# Fitting a helical minibinder to a Clostridium SLT domain protein

How does a small binder cover an oily surface bordered by positive charge? This site on a transglycosylase SLT domain-containing protein from Clostridium posed that problem: its helices present methionines and leucines alongside lysines and arginines. The starting binder had 64 residues and met the target with two helices. All structures and binding outcomes here were computed rather than measured.

Target sequence: MKLNEINSDLIMKMGLMNNIVKKQSGDGIEFQIMLQTMLESMGKVEDDKINNKIMTTSVGEKLENLKLVLNNKESYNNKYWNSKLETSSNNKETTKVENTNKVDYSNMTDVKKEIYKSVDKYSKTYGVDKNLVLAVIKAESNFNPKCTSSVGAMGVMQLMPVTAKEEGVTDPYNIDQNIRGGVSQLRKHLKRYNGNVEMALMGYNAGDGTVQRRGVKTPSDIYKMPKETQNYVPKVLKYYREFKV

Starting binder: MSKEEKEKEKKIVGENLEVIYELLDKLDKKIDSSDGENKEEYEKQFDKLLDILEKYVKIFRKLL

Co-folded model of the target and the binder:
């Protein structure tokens, strides 16, 4: 496979980047290592070439998502940490908030009724906040128990085959079985990360091996995670806040 | 630095960040499906790209 299909636009952009990094850090030696590492990595990932289509078709959208993660992650992380800080260090009662966790089943489809029933059961069984479980279900499948992802995640909580096997889930499209396995897994991630919801959601979406390999130790490291996970975590947290109102 | 130069550099850095994310994702898959010396080589390249990602993110943040 020839490098010239990847080559001229990407190499030019890497050369422009060399000038920027040299300007900002005073040394361009890292660029020679970077260029070599990226070219070697492109050779190792045989089924994919870095091409102009990736660099041109969604640059504006990718830049906006990067701004959300890199700049407004302070806002995202600050919401999480401020909430934690308010409950642990300053607590003031400020406003009494009525519990809005009650779910009205009277106008739901039979599928949604079944999902909510299983969520109530297994959130209690595993000691996981049911609103967090509902937020994960919405983010993973939008309450569709027949959902299958392109990588083989199955059912309402998007269990991978290996996860379904670990949890004794024999029909991952069965609502009750899927939710039992998913809530059990979510509890395991919450326990692993000492109740840190953001870290648990990274582990749930990408796997704990990926969290470890990417060197993610705190929520502020989320920029190191795959782009899917960077989008997933704030999406679930948004739904979680919405279910708690 | 002028506002125009800053926006131009931000675009270049952002485009290179996207390349690095794509390579890291593909190396994740290769590492997960490989054993032995091939896996070790993919892991070495992954670690180098992750270090580069951290540096590019710092630069991108300065340009915001």
């Amino acid at each position: 496979m020839k490098l010239n299909e990847i080559n001229s636009d990407l190499i030019m952009k890497m050369g422009l980047m060399n000038n920027i990094v040299k300007k900002q850090s005073g040394d361009g030696i890292e660029f020679q290592i970077m260029l070599q590492t990226m070219l070697e990595s492109m050779g190792k990932v045989e089924d994919d070439k870095i091409n102009n289509k990736i660099m041109t078709t969604s640059v504006g959208e990718k830049l906006e998502n990067l701004k959300l993660v890199l700049n407004n992650k302070e806002s995202y992380n600050n919401k999480y940490w401020n909430s934690k800080l308010e409950t642990s260090s300053n607590n003031k009662e400020t406003t009494k908030v009525e519990n809005t966790n009650k779910v009205d089943y009277s106008n739901m489809t039979d599928v949604k009724k079944e999902i909510y029933k299983s969520v109530d059961k297994y959130s209690k069984t595993y000691g996981v906040d049911k609103n967090l479980v509902l937020a994960v279900i919405k983010a993973e499948s939008n309450f569709n128990p027949k959902c299958t992802s392109s990588v083989g995640a199955m059912g309402v909580m998007q269990l991978m085959p290996v996860t379904a096997k670990e949890e004794g889930v024999t029909d991952p499209y069965n609502i009750d079985q899927n939710i039992r396995g998913g809530v059990s897994q979510l509890r395991k991630h919450l326990k692993r990360y000492n109740g840190n919801v953001e870290m648990a959601l990274m582990g749930y979406n990408a796997g704990d091996g990926t969290v470890q390999r990417r060197g993610v130790k705190t929520p502020s490291d989320i920029y190191k995670m795959p782009k899917e996970t960077q989008n997933y975590v704030p999406k679930v947290l948004k739904y979680y806040r919405e279910f708690k109102v | 630095m002028s506002k125009e130069e800053k926006e131009k550099e931000k675009k270049i850095v952002g485009e290179n960040l996207e390349v690095i994310y794509e390579l890291l994702d593909k190396l994740d898959k290769k590492i997960d499906s490989s054993d032995g010396e091939n896996k070790e080589e993919y892991e070495k390249q992954f670690d180098k790209l992750l270090d580069i990602l951290e540096k590019y993110v710092k630069i991108f943040r300065k340009l915001l």

A script chose the edits, all on the binder, and each variant was compared with its parent, the best design up to that point.

## 1. Positions 13, 17, 48 and 56

Changing V to A at position 13, L to Q at 17, K to Y at 48 and Y to I at 56 weakened predicted binding. Binder Y56 had nestled among target M17, V21, F31 and M34, while binder V13 and L17 had covered target M17, I20 and L66. The binder adopted a different pose in which those three positions had no steady partner, suggesting that too much hydrophobic surface had gone.

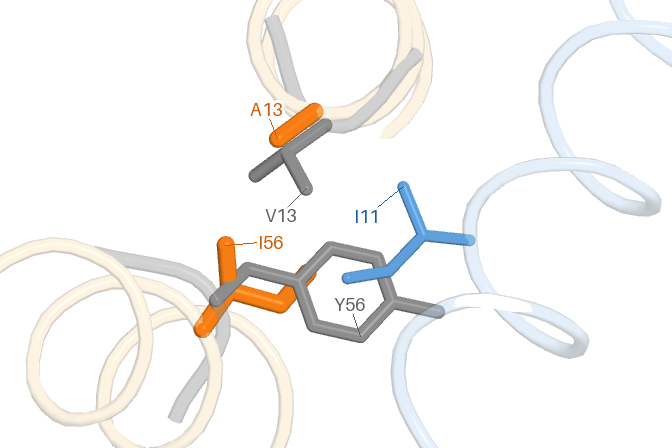
Y to I at 56 and V to A at 13, with the old binder laid onto the new pose, old side chains gray, new ones orange and target I11 blue. Throughout, dashed lines are the polar contacts of just the one model drawn; some don't hold up in repeat predictions, and the text doesn't count them.

## 2. Positions 19, 46, 52 and 60

Consider V to M at position 19, F to E at 46, I to E at 52 and F to I at 60, which greatly worsened modelled binding. No reliable pose emerged. Binder I52 had rested on target M34, probably a poor neighbor for a carboxylate, though any of the four edits could have contributed.

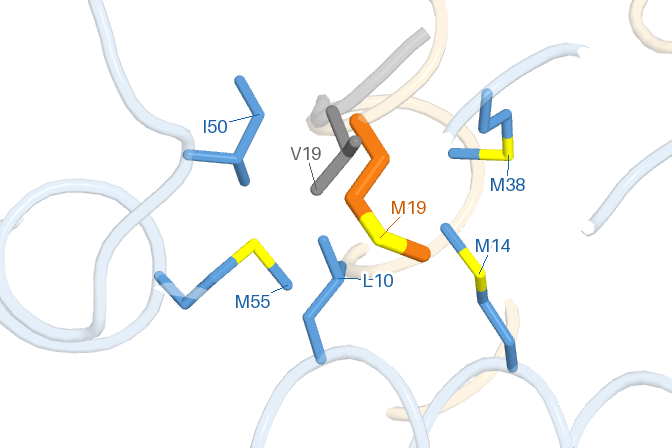
V to M at 19, laid onto the parent's pose, near target L10, M14 and M38.

## 3. Positions 27, 28, 46 and 50

Modeling suggested that, with L to I at position 27, D to Y at 28, F to L at 46 and L to M at 50, the binder lost much of its affinity. Its placement became uncertain. Binder D28 had formed salt bridges with target R213 and R214, and binder F46 had lain against both. Removing an acid and an aromatic ring together may have undone that grip.

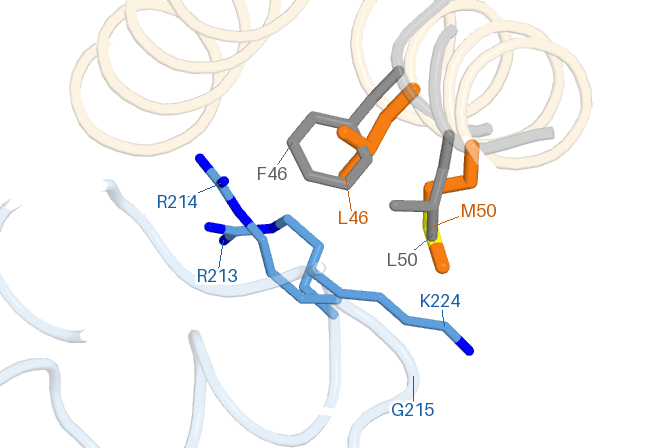
L to M at 50 and F to L at 46, laid onto the parent's pose, beside target R213, R214 and K224.

## 4. Positions 9, 25, 46 and 53

Combining E to L at position 9, D to L at 25, F to Y at 46 and L to W at 53 was likely a major setback. The complex could not be modelled with confidence. Leucines could not replace the salt bridges from binder E9 to target K23 and binder D25 to target R214, and tryptophan may have crowded target Y223 and K224.

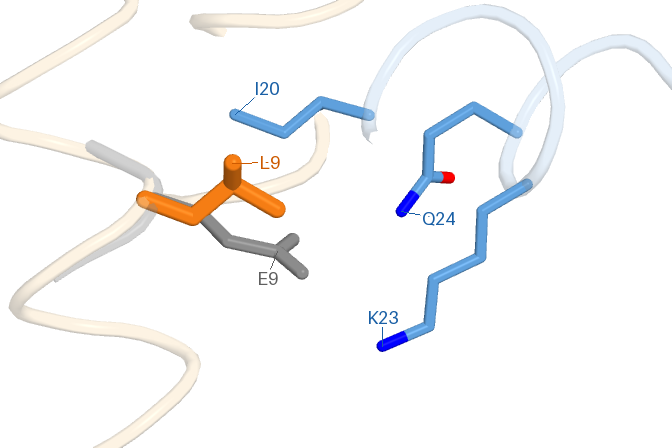
E to L at 9, laid onto the parent's pose, near target I20, K23 and Q24.

## 5. Positions 10, 48, 56 and 63

Changing K to P at positions 10 and 48, Y to F at 56 and L to V at 63 reduced predicted binding. Binder F56 still met target M17, F31 and M34 but lost V21. The prolines only grazed the target, and because proline disrupts backbone hydrogen bonding, one in each helix was a plausible liability.

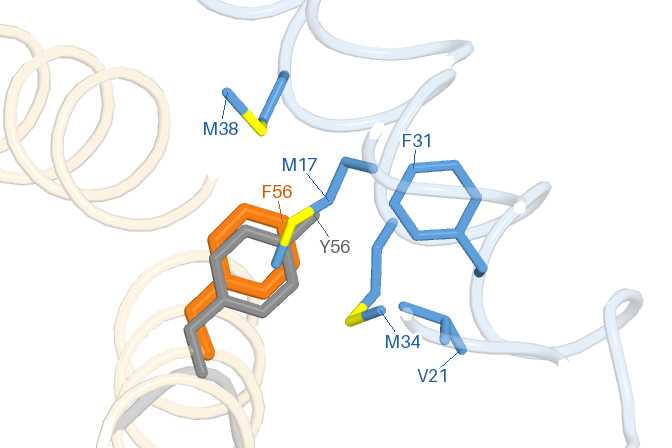
Y to F at 56 among target M17, V21, F31, M34 and M38.

## 6. Positions 18, 42, 60 and 64

Take E to S at position 18, Y to F at 42, F to Y at 60 and L to F at 64, which sharply worsened computed binding. No convincing arrangement was found. Serine could not keep binder E18's salt bridge to target K227. Binder F60 had sat among target L63, L66, K67 and L70, where an added hydroxyl may have lacked a partner.

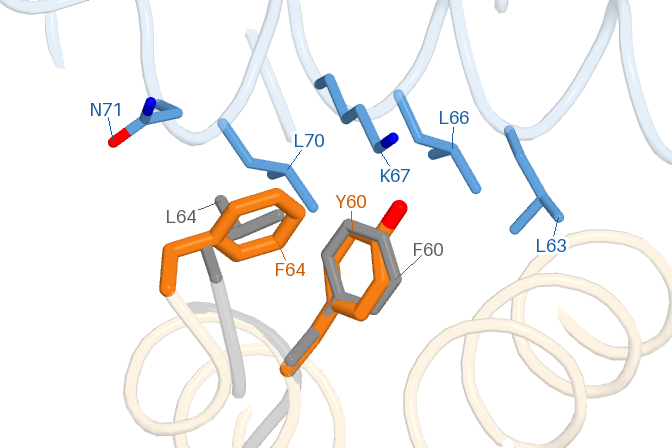
F to Y at 60 and L to F at 64, laid onto the parent's pose, beside target L63, L66, K67 and L70.

## 7. Positions 9, 10, 21 and 50

With E to R at position 9, K to M at 10, Y to Q at 21 and L to M at 50, the binder was predicted to gain affinity. Binder Y21 had made a hydrogen bond to the backbone of target Y223. Q21 kept it and added bonds to target R214 and the M225 backbone, as suits an amide that can both donate and accept.

Binder M10 still leaned on target K67, without lysine's repelling charge. Binder M50 retained target R214 and K224, while binder R9 gave up the salt bridge to target K23. Positions 10 and 21 offered the likeliest explanation, though neither was tested alone. All four edits were carried forward.

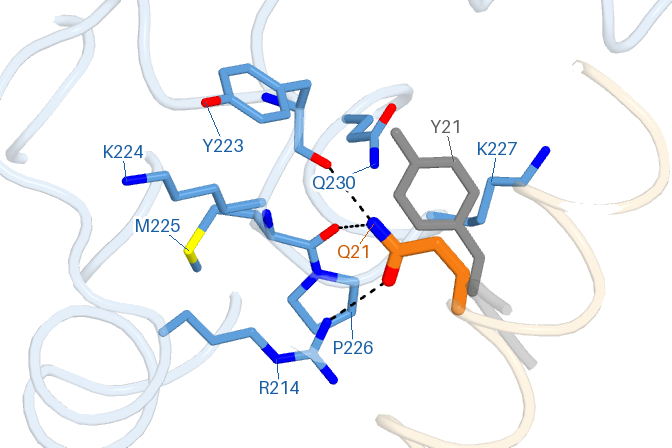
Y to Q at 21 beside target R214, Y223, M225 and K227.

## 8. Positions 11, 20, 49 and 60

The combination of K to W at position 11, I to M at 20, L to F at 49 and F to V at 60 was likely a wash. Binder V60 only brushed target L70, and binder M20 lost target M38. The pose shifted, however: binder W11 lay on target V59 and K62, and binder E15 formed a salt bridge with that lysine. Such gains may have offset the losses. The parent stayed.

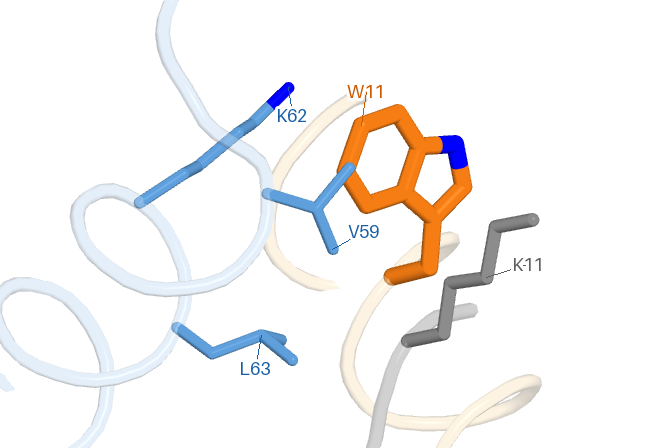
K to W at 11 near target V59, K62 and L63.

## 9. Positions 18 and 57

Changing E to D at position 18 and V to A at 57 strengthened predicted binding. The shorter binder D18 kept the salt bridge to target K227 but left K62, and binder A57 kept target Y223 but left L70. The pose shifted, bringing binder L24 against target R214. Smaller side chains may have let the helices seat better. Both edits joined the parent.

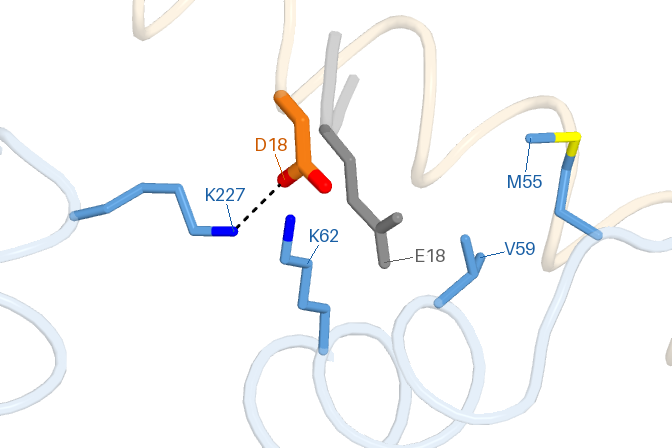
E to D at 18 with target V59, K62 and K227.

## 10. Positions 28, 54, 61 and 64

Consider D to E at position 28, E to K at 54, R to Q at 61 and L to M at 64, which made modelled binding much worse. Binder E28 still paired with target R213 and R214. At binder position 54, though, a salt bridge to target K224 became a meeting of like charges, the most evident suspect. The pose also shifted, and binder M64 lost target K67.

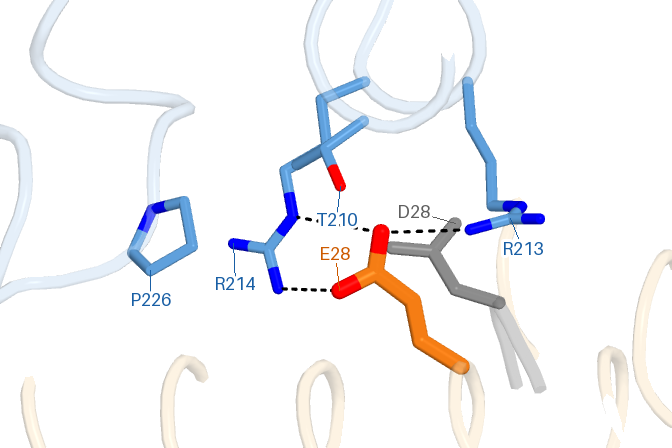
D to E at 28 beside target R213 and R214.

## 11. Positions 11, 23, 58 and 59

Modeling suggested that, after K to E at position 11, L to A at 23, K to D at 58 and I to E at 59, the binder roughly retained its affinity. Binder E11 still touched target V59, and positions 58 and 59 had offered little contact to lose. Binder A23 gave up target V21 and M34 in a different pose, and the contacts did not explain why this cost so little. The parent was kept.

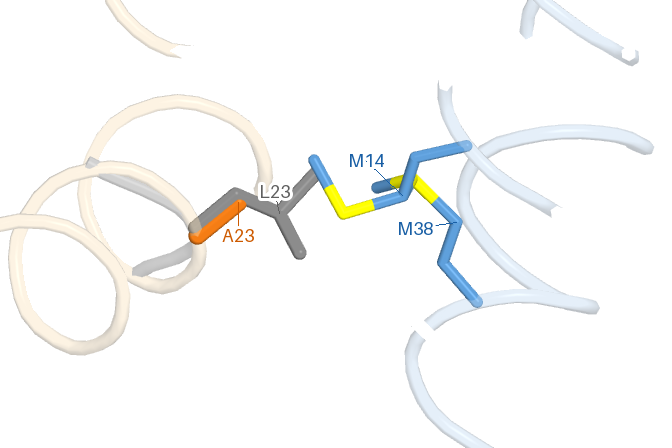
L to A at 23, with the old binder laid onto the new pose, near target M14 and M38.

## 12. Positions 18 and 61

Pairing D to E at position 18 with R to W at 61 was likely a large step backward. Binder E18 switched its salt bridge from target K227 to K62, and binder W61 settled on target L70 and Y223. The pose shifted and binder L24 left target R214. The added bulk may have displaced the binder, but the two edits' effects could not be separated.

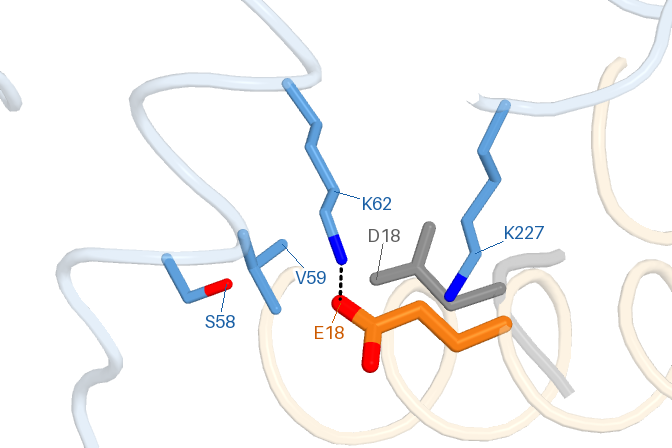
D to E at 18 with target V59, K62 and K227.

## 13. Positions 16, 22, 24 and 60

Changing N to F at position 16, E to D at 22, L to D at 24 and F to E at 60 severely weakened predicted binding. No dependable pose remained. Binder L24 had lain against target R214, and F60 against three target leucines. An acid at 60 probably suited that oily patch poorly, and aspartates at 22 and 24 may have destabilized the first helix.

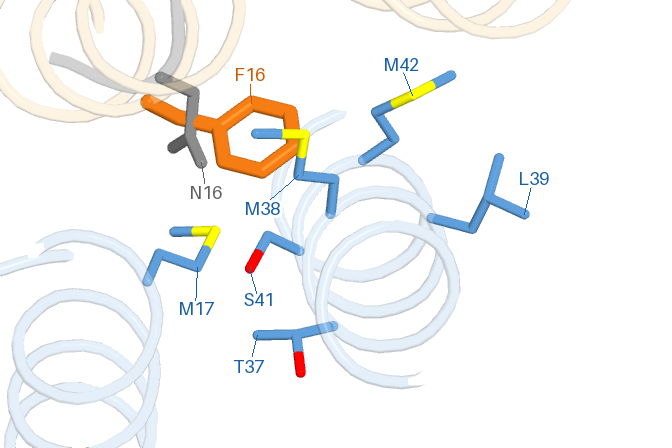
N to F at 16, laid onto the parent's pose, near target M17, M38 and M42.

## 14. Positions 8 and 15

Take K to E at position 8 and E to A at 15, which left computed binding about the same. Binder position 8 only skimmed the target either way, and A15 lost the contact with target M14. As the pose shifted, binder L64 gained target N71 and binder L24 lost target R214, perhaps an even trade. Neither edit was kept.

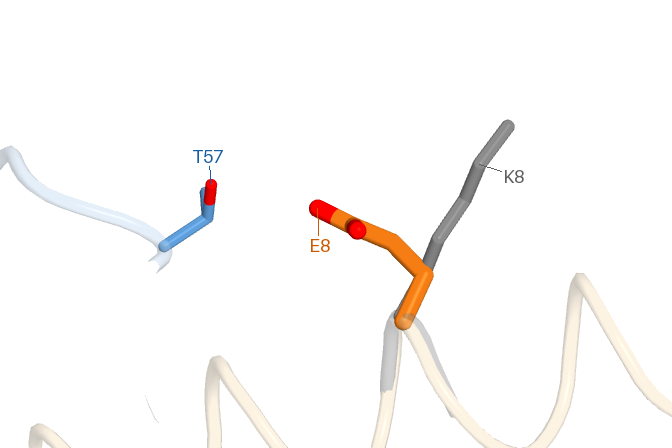
K to E at 8, with the old binder laid onto the new pose, near target T57.

## 15. Positions 23, 32, 50 and 56

With L to I at position 23, D to F at 32, M to I at 50 and Y to M at 56, the binder was predicted to lose a great deal of affinity. It had no well-defined placement. Phenylalanine could not preserve binder D32's salt bridge to target R213. The other edits reshaped side chains that had met target V21, M34, M42, R214 and K224, so the cause remained unresolved.

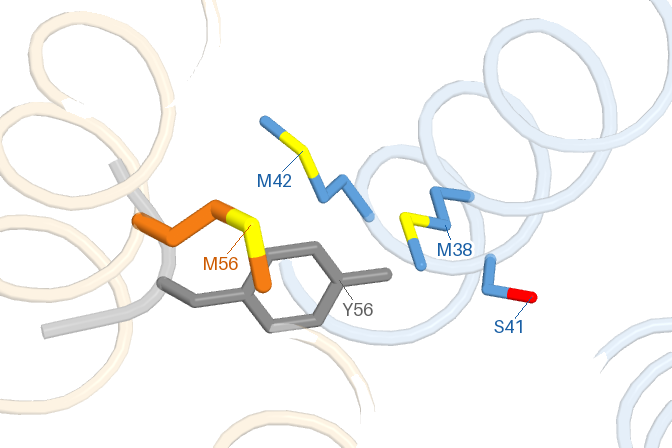
Y to M at 56, laid onto the parent's pose, near target M38, S41 and M42.

## What this target wants from a binder

The best design was variant 9, which also carried the four edits of variant 7. Its predicted binding was far better than the starting binder's, and its interface was modelled with confidence.

Final binder: MSKEEKEKRMKIVGENLDVIQELLDKLDKKIDSSDGENKEEYEKQFDKLMDILEKYAKIFRKLL

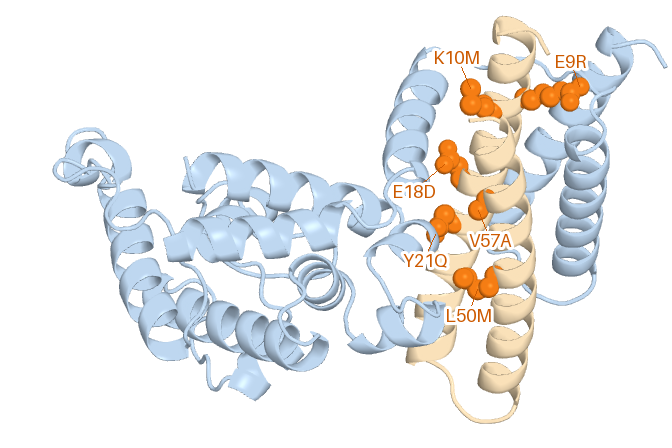
The final complex, with the target pale blue, the binder pale orange and side chains that differ from the start as orange spheres.

The predictions favored acids facing the target's basic residues: binder D25, D28 and D32 at target R213 and R214, binder E54 at target K224, and binder D18 at target K227. They also favored an amide, binder Q21, within reach of target R214 and the Y223 and M225 backbone.

Hydrophobic side chains carried most of the rest. Binder L24, F46 and M50 lay along target R214, and binder I20, L49, I52 and Y56 covered the target surface from F31 to M42. Binder L17 and F60 met the leucines around target L66, although one variant tolerated valine at 60. The preferred design also had an uncharged M10 beside target K67 and a small A57 against target Y223.

The predictions argued against removing acids near the target's arginines, placing lysine opposite target K224, putting charge into oily patches and introducing proline into the helices. Because edits always came in groups, each preference remains an inference.